The target was a YolD-like family protein from Staphylococcus, possibly a single domain of it: MIPEKYERLEQYIQGQNKIEKPLLSEDQIENINDTLASKMIDNTLAKIQYFANGYIKSVQGIIHKVDTLDSVLYIYTDDVLMPVKLTDIYNIE

The starting binder was a nanobody: QLQLVESGGGLVQAGGSMRLSCAASRNIFTYVMGWHRQAPGKQRELVAKILFIEPDYADSVKGRFTISRDNTKNTVYLQMNSLKVEDTAVYYCAARLPINPGPYWGQGTQVTVSS

Folding the sequences together gives this model.
């Protein structure tokens, strides 16, 4: 009873902090794609913000490639190649 | 909105060459630009695409077709060499952004390869 109520309260609080996947404006979409192009041409450090499980998360590294067939971006972070779904990307800096 | 207009199609003998052009109404640098084709009674299929400077080709056209772009003219080209009868199709130019892709299509240009 009491442990179960604690678990439900924690789940409720966590749910209160979750957001829905943001909608991007046309200008935001253009800016993200322009920044992606710049980072790939210059092979410079990028910070990618992406939506996952109700939160905006961040990864930083060198963009390795963009797979437009699978809709995935691959980024190298500390010698680990990490996939990020293109449809989940919120921003690139 | 992005508008795409294809040109350069027509009739060509097997073994011949032809170049298709796709003129865009605005800058296409950030777009995945592509050529697709649809032969009578078949599904539309990817022929070639290019993102920045990296092209990709369908196996059936590798070594014969070359996609290229001229960003100063907002134009994408498909150079088709060693043409075969089976290359006969309507060829469509396509564009989409890598992130939040929404396809834009041209109206198509007919390519007919005669034996």
């Amino acid at each position: 009873m009491i442990p179960e109520k604690y678990e439900r309260l924690e789940q409720y609080i966590q749910g209160q902090n979750k957001i829905e996947k943001p909608l991007l404006s046309e200008d935001q979409i253009e800016n993200i794609n322009d920044t992606l192009a710049s980072k790939m041409i210059d092979n410079t450090l990028a910070k990618i913000q992406y939506f996952a499980n109700g939160y905006i998360k961040s990864v930083q590294g060198i963009i390795h490639k963009v797979d437009t067939l699978d809709s995935v971006l691959y980024i190298y972070t500390d010698d680990v190649l990490m996939p990020v779904k293109l449809t989940d990307i919120y921003n690139i800096e | 909105q992005l508008q795409l207009v294809e040109s350069g199609g027509g009739l060509v003998q097997a073994g011949g060459s032809m170049r298709l052009s796709c003129a865009a109404s605005r800058n296409i640098f950030t777009y995945v630009m592509g050529w697709h084709r649809q032969a009578p009674g078949k599904q539309r299929e990817l022929v070639a695409k290019i993102l920045f400077i990296e092209p990709d080709y369908a196996d059936s056209v590798k070594g014969r077709f070359t996609i290229s772009r001229d960003n100063t003219k907002n134009t994408v080209y498909l150079q088709m060499n060693s043409l075969k009868v089976e290359d006969t199709a309507v060829y469509y130019c396509a564009a989409r952004l890598p992130i939040n892709p929404g396809p834009y299509w041209g109206q198509g240009t007919q390519v007919t390869v005669s034996s």

The site comprised a helical stretch of the target from Glu26 to Ile41, a strand and loop from Val66 to Leu69, and Leu86 and Ile89. All three binder CDRs contacted it. Numbering is sequential along each chain, and every change refers to the binder. All structures and binding effects were computed and would need confirming by experiment. Each variant was built on the current lead, initially the starting nanobody.

In p.Thr30Ser/p.Leu97Thr, the CDR1 threonine had grazed target Asn33, Asp34 and Ala37, and the CDR3 leucine had rested against target Asn33. The predicted verdict was reduced binding. No reliable pose emerged to show which change was responsible.

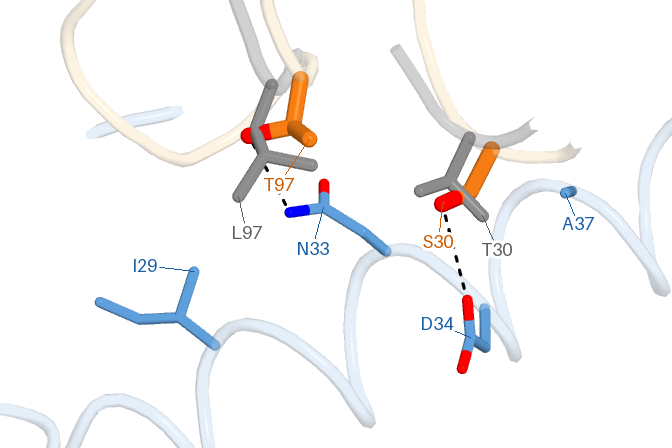
The p.Thr30Ser/p.Leu97Thr changes near target Asn33, Asp34 and Ala37, with old side chains gray, new ones orange and target residues blue. In every panel, a dashed line is a polar contact in that particular model; the description keeps to bonds found in a majority of the models.

The change p.Leu51Tyr replaced a CDR2 leucine that lay against target Val66. With it in place, the binder was predicted to outperform the current lead, and succeeded it. Tyrosine reached target Thr68 as well as Val66, so its larger ring probably covered the strand and loop more fully.

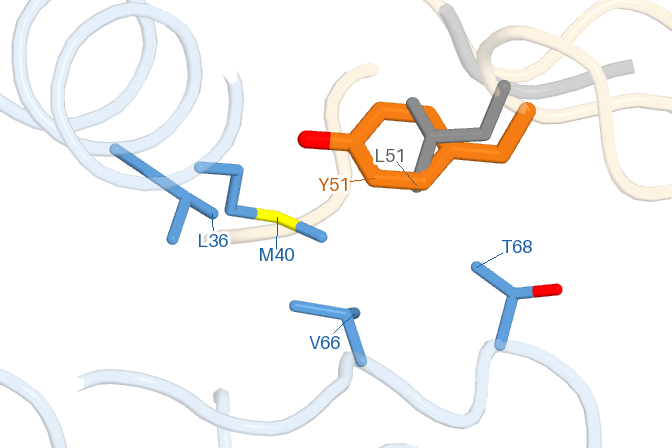
The p.Leu51Tyr change beside target Val66 and Thr68.

The variant p.Thr30Ile/p.Tyr51Leu altered that tyrosine and the threonine skirting the target helix. Its computed affinity decreased sharply, and it could not be placed confidently. Undoing the tyrosine presumably explained part of the loss, and isoleucine may have been a poor neighbour for target Asp34.

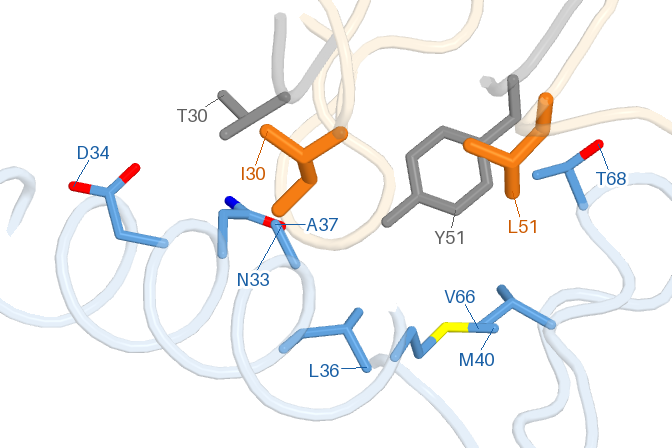
The p.Thr30Ile/p.Tyr51Leu changes with target Asp34, Ala37, Val66 and Thr68.

In CDR3, p.Arg96Tyr/p.Ile99Ser/p.Asn100Arg replaced an arginine hydrogen-bonded to the backbone of target Thr68, an isoleucine nestled among target Ile32, Leu86 and Ile89, and an asparagine touching target Ile29. Owing to these changes, the modelled interaction was severely undermined. No dependable pose remained. Small, polar serine seemed ill suited to the hydrophobic cluster, although its effect was not isolated.

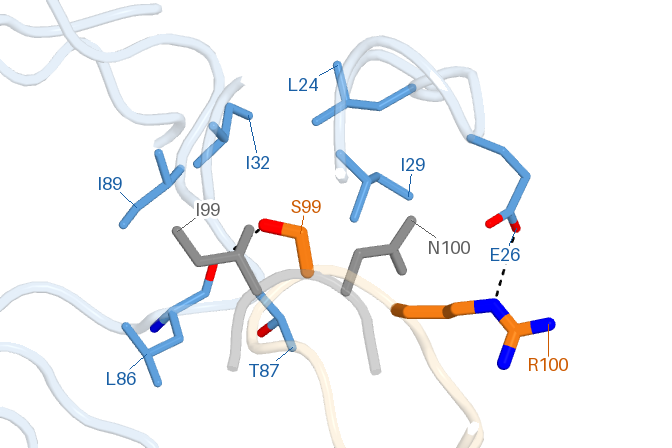
The p.Ile99Ser/p.Asn100Arg changes among target Ile29, Ile32, Leu86 and Ile89.

The pair p.Val32Asn/p.Tyr51Leu exchanged two residues that both contacted target Thr68. The computed verdict was greatly reduced binding, with no settled pose. Beyond the loss of tyrosine, polar asparagine may have spoiled the valine's nonpolar contact.

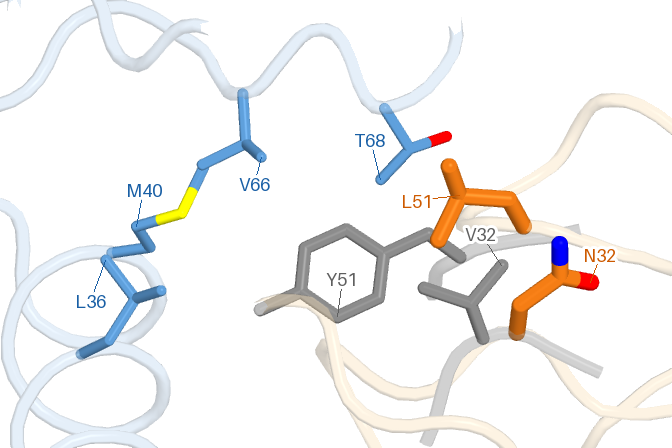
The p.Val32Asn/p.Tyr51Leu changes near target Val66 and Thr68.

In p.Thr30Gln/p.Lys49Gly, the threonine had only brushed the target helix, whereas the CDR2 lysine had hydrogen-bonded to target Thr68 and leaned on Leu69. With both changes, the binder outperformed the current lead in prediction and was carried forward. Binder Gln30 hydrogen-bonded to target Asp34, binder Tyr51 gained target Leu36 and Met40, and binder Asp56 formed a salt bridge with target Lys65, although binder Ile99 lost target Leu86. Glutamine's reach, the room left by lysine, or both may have helped.

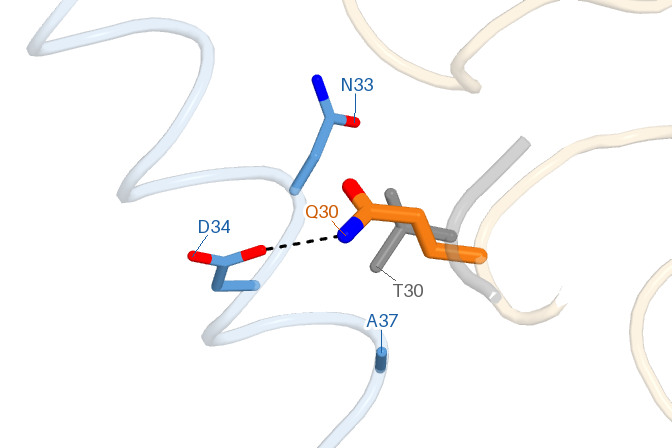
The p.Thr30Gln change beside target Asn33, Asp34 and Ala37.

The variant p.Ile50Pro/p.Leu97Trp replaced an isoleucine at the fringe of target Thr68 and the leucine on target Asn33. Its predicted affinity fell steeply, and its placement was uncertain. Proline may have distorted CDR2, or tryptophan may have crowded the target helix.

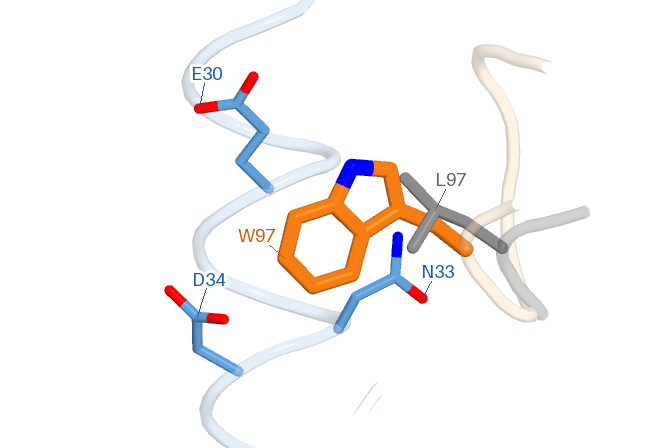
The p.Leu97Trp change with target Glu30, Asn33 and Asp34.

Before p.Gly49Gln/p.Leu97Thr/p.Asn100Phe, the glycine scarcely reached target Thr68, while the leucine and asparagine met target Asn33 and Ile29. The changes undermined the modelled interaction. Glutamine and threonine added hydrogen bonds to target Thr68 and Asn33, respectively, but phenylalanine only skimmed target Ile29, and binder Tyr51 left target Leu36 and Met40. The new bonds apparently did not repay the lost packing.

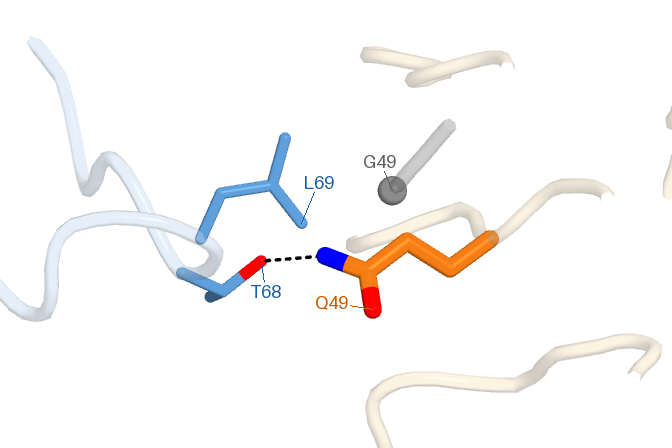
The p.Gly49Gln change beside target Thr68 and Leu69.

In p.Tyr51Leu/p.Ile99Gly, the tyrosine had covered target Leu36, Met40 and Val66, and the isoleucine target Ile32 and Ile89. The predicted verdict was much weaker binding. No trustworthy pose was found, plausibly because two hydrophobic contacts were cut back at once.

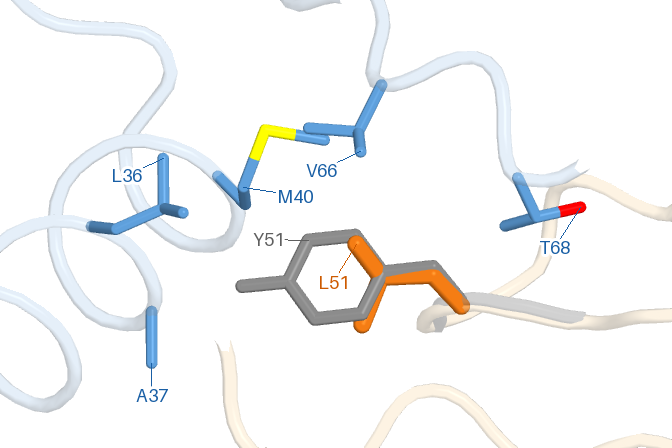
The p.Tyr51Leu change, laid onto the earlier design's pose, near target Leu36, Met40 and Val66.

The pair p.Leu97Tyr/p.Ile99Glu altered the same isoleucine and the leucine against target Asn33. With these in place, the binder was expected to fall far short of the current lead. Its pose was unresolved, but burying a charge among the target's isoleucines would probably be costly, and tyrosine may have added crowding.

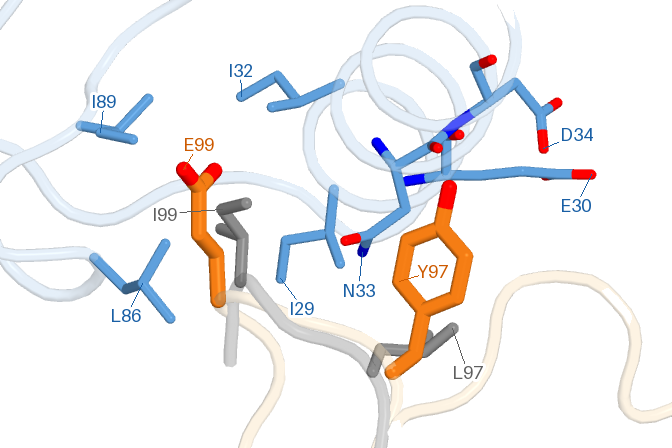
The p.Leu97Tyr/p.Ile99Glu changes, laid onto the earlier design's pose, with target Ile32, Asn33 and Ile89.

The variant p.Tyr51Glu/p.Asp56Gly removed the ring on target Leu36, Met40 and Val66, along with an aspartate that paired with target Lys65, hydrogen-bonded to Thr68 and touched Leu69. Its computed affinity decreased greatly. The pose shifted, glycine held no stable contact, and glutamate touched target Leu69 close to the like-charged Asp67. Repulsion and lost contacts probably both contributed.

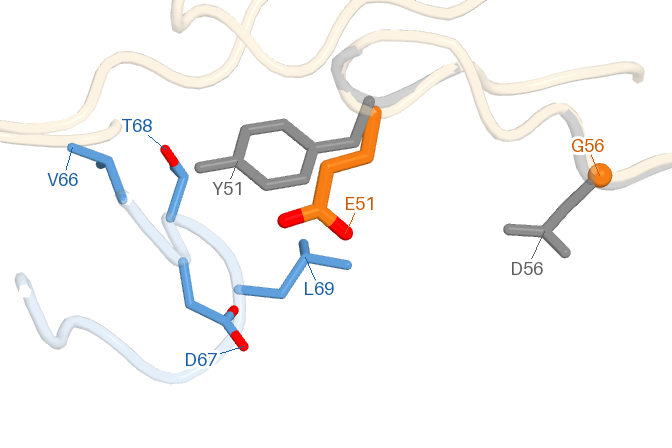
The p.Tyr51Glu/p.Asp56Gly changes near target Asp67, Thr68 and Leu69, with the old binder laid onto the new pose.

In p.Tyr51Gln/p.Asp56Asn/p.Leu97Phe, those two CDR2 residues became neutral amides, and the leucine on target Asn33 became aromatic. As a result, the predicted interaction was badly undermined, leaving no credible pose. Loss of the tyrosine ring, loss of the salt bridge and phenylalanine's bulk were all possible causes.

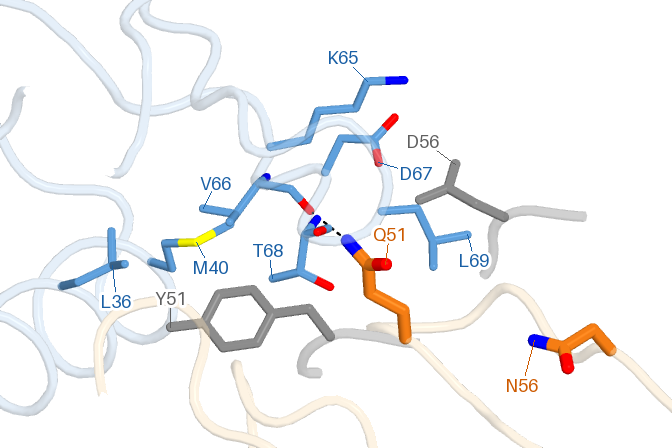
The p.Tyr51Gln/p.Asp56Asn changes with target Met40, Lys65, Val66 and Thr68.

The pair p.Asp56Ser/p.Pro98Asn replaced the aspartate bridging to target Lys65 and a CDR3 proline seated on target Leu36 and Leu86. The modelled verdict was sharply reduced binding. The complex could not be placed reliably, but asparagine may have loosened CDR3 and suited the leucines poorly, while serine could not keep the salt bridge.

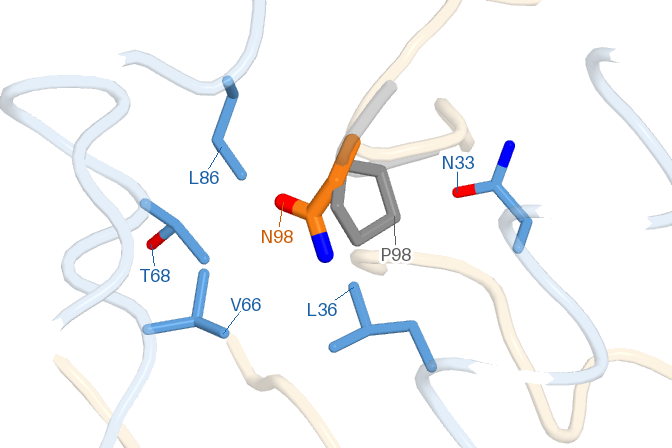
The p.Pro98Asn change among target Leu36, Val66 and Leu86.

In p.Gln30Thr/p.Ile53Asp/p.Leu97Pro, the glutamine had bonded to target Asp34, the CDR2 isoleucine had lacked a stable partner, and the leucine had rested on target Asn33. With all three changes, the binder was predicted to outperform the current lead and took its place. In a shifted pose, binder Thr30 met target Ala37 and made a backbone hydrogen bond with target Thr68, while binder Arg26 gained a salt bridge to target Glu30. The proline grazed target Asn33 and Thr68, the aspartate found no steady contact, and binder Tyr51 left target Leu36 and Met40. The benefit probably came from reseating the whole binder and could not be assigned to one change.

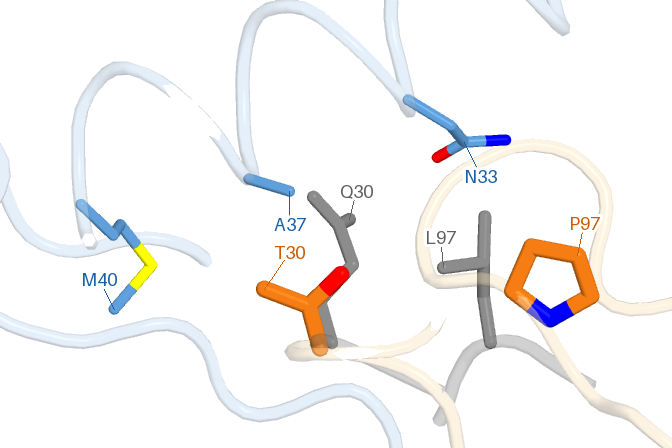
The p.Gln30Thr/p.Leu97Pro changes near target Asn33, Ala37 and Met40, with the old binder laid onto the new pose.

The variant p.Arg26Lys/p.Val32Ile/p.Phe52Thr altered an arginine paired with target Glu30 and Asp34, a valine on target Thr68 and Leu69, and a phenylalanine just reaching target Val66. Its predicted affinity decreased. Lysine kept both salt bridges and isoleucine both contacts, while threonine had no steady partner. Binder Pro98 lost target Leu86 and binder Ile99 its packing against target Asn33, but the local contacts offered little explanation.

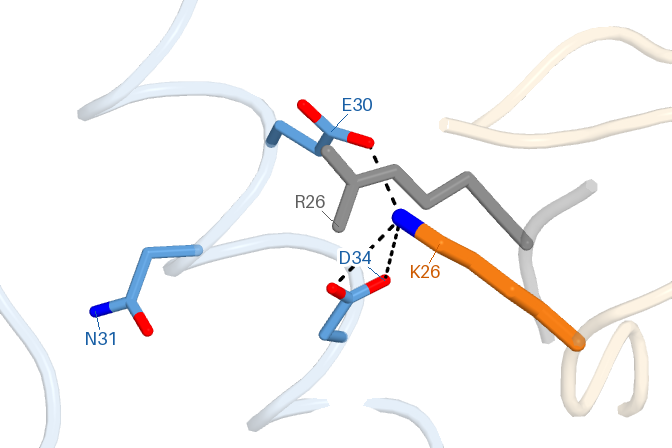
The p.Arg26Lys change beside target Glu30, Asn31 and Asp34.

Before p.Asn27Lys/p.Tyr51Leu, the CDR1 asparagine touched target Ala37, and the tyrosine lay along target Asp67 and Thr68, hydrogen-bonding to the backbone of Val66 and Thr68. The changes weakened the computed interaction. Lysine added a hydrogen bond to target Ser38, but leucine retained only target Thr68, so losing the tyrosine's bonds probably outweighed any gain.

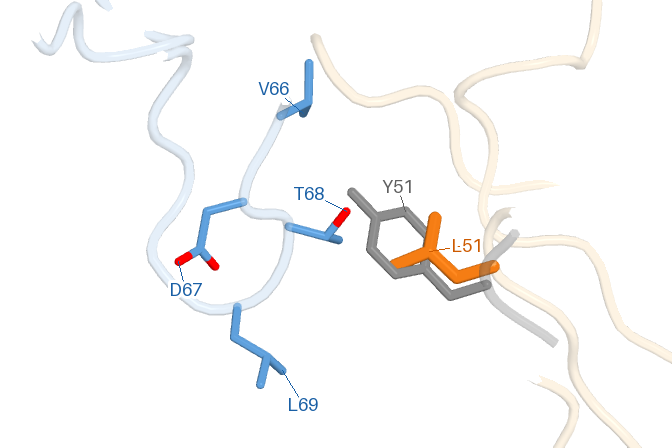
The p.Tyr51Leu change with target Val66, Asp67, Thr68 and Leu69.

The best design overall carried p.Lys49Gly/p.Leu51Tyr/p.Ile53Asp/p.Leu97Pro, had a confidently modelled interface and was predicted to bind far better than the start: QLQLVESGGGLVQAGGSMRLSCAASRNIFTYVMGWHRQAPGKQRELVAGIYFDEPDYADSVKGRFTISRDNTKNTVYLQMNSLKVEDTAVYYCAARPPINPGPYWGQGTQVTVSS

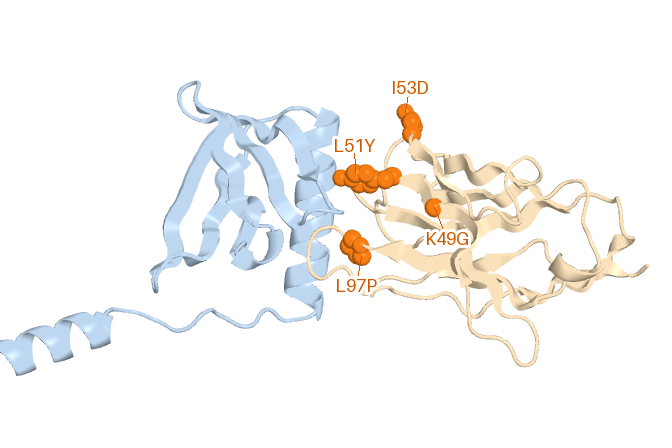
The final complex, with the target pale blue, the binder pale orange and side chains differing from the start as orange spheres.

Taken together, the predictions favored tyrosine at binder position 51, the only change tested alone, where it could both pack and hydrogen-bond along target Val66 to Thr68. They also favored keeping nonpolar Pro98 and Ile99 in CDR3, against the target patch of Ile29, Leu36, Leu86 and Ile89. In CDR1, the preferred design set a positive Arg26 against target Glu30 and Asp34, an aromatic Phe29 against target Met40 and Ile41, and compact Thr30 and Val32 against target Ala37 and the Thr68 loop.

Glycine at binder position 49 and proline at 97 were favored only in combination with other changes. With the same caveat, the predictions argued against glycine, polar or charged residues at binder position 99, aromatic bulk at 97, asparagine at 32 or 98, proline at 50, and giving up the binder's Asp56 or Tyr51.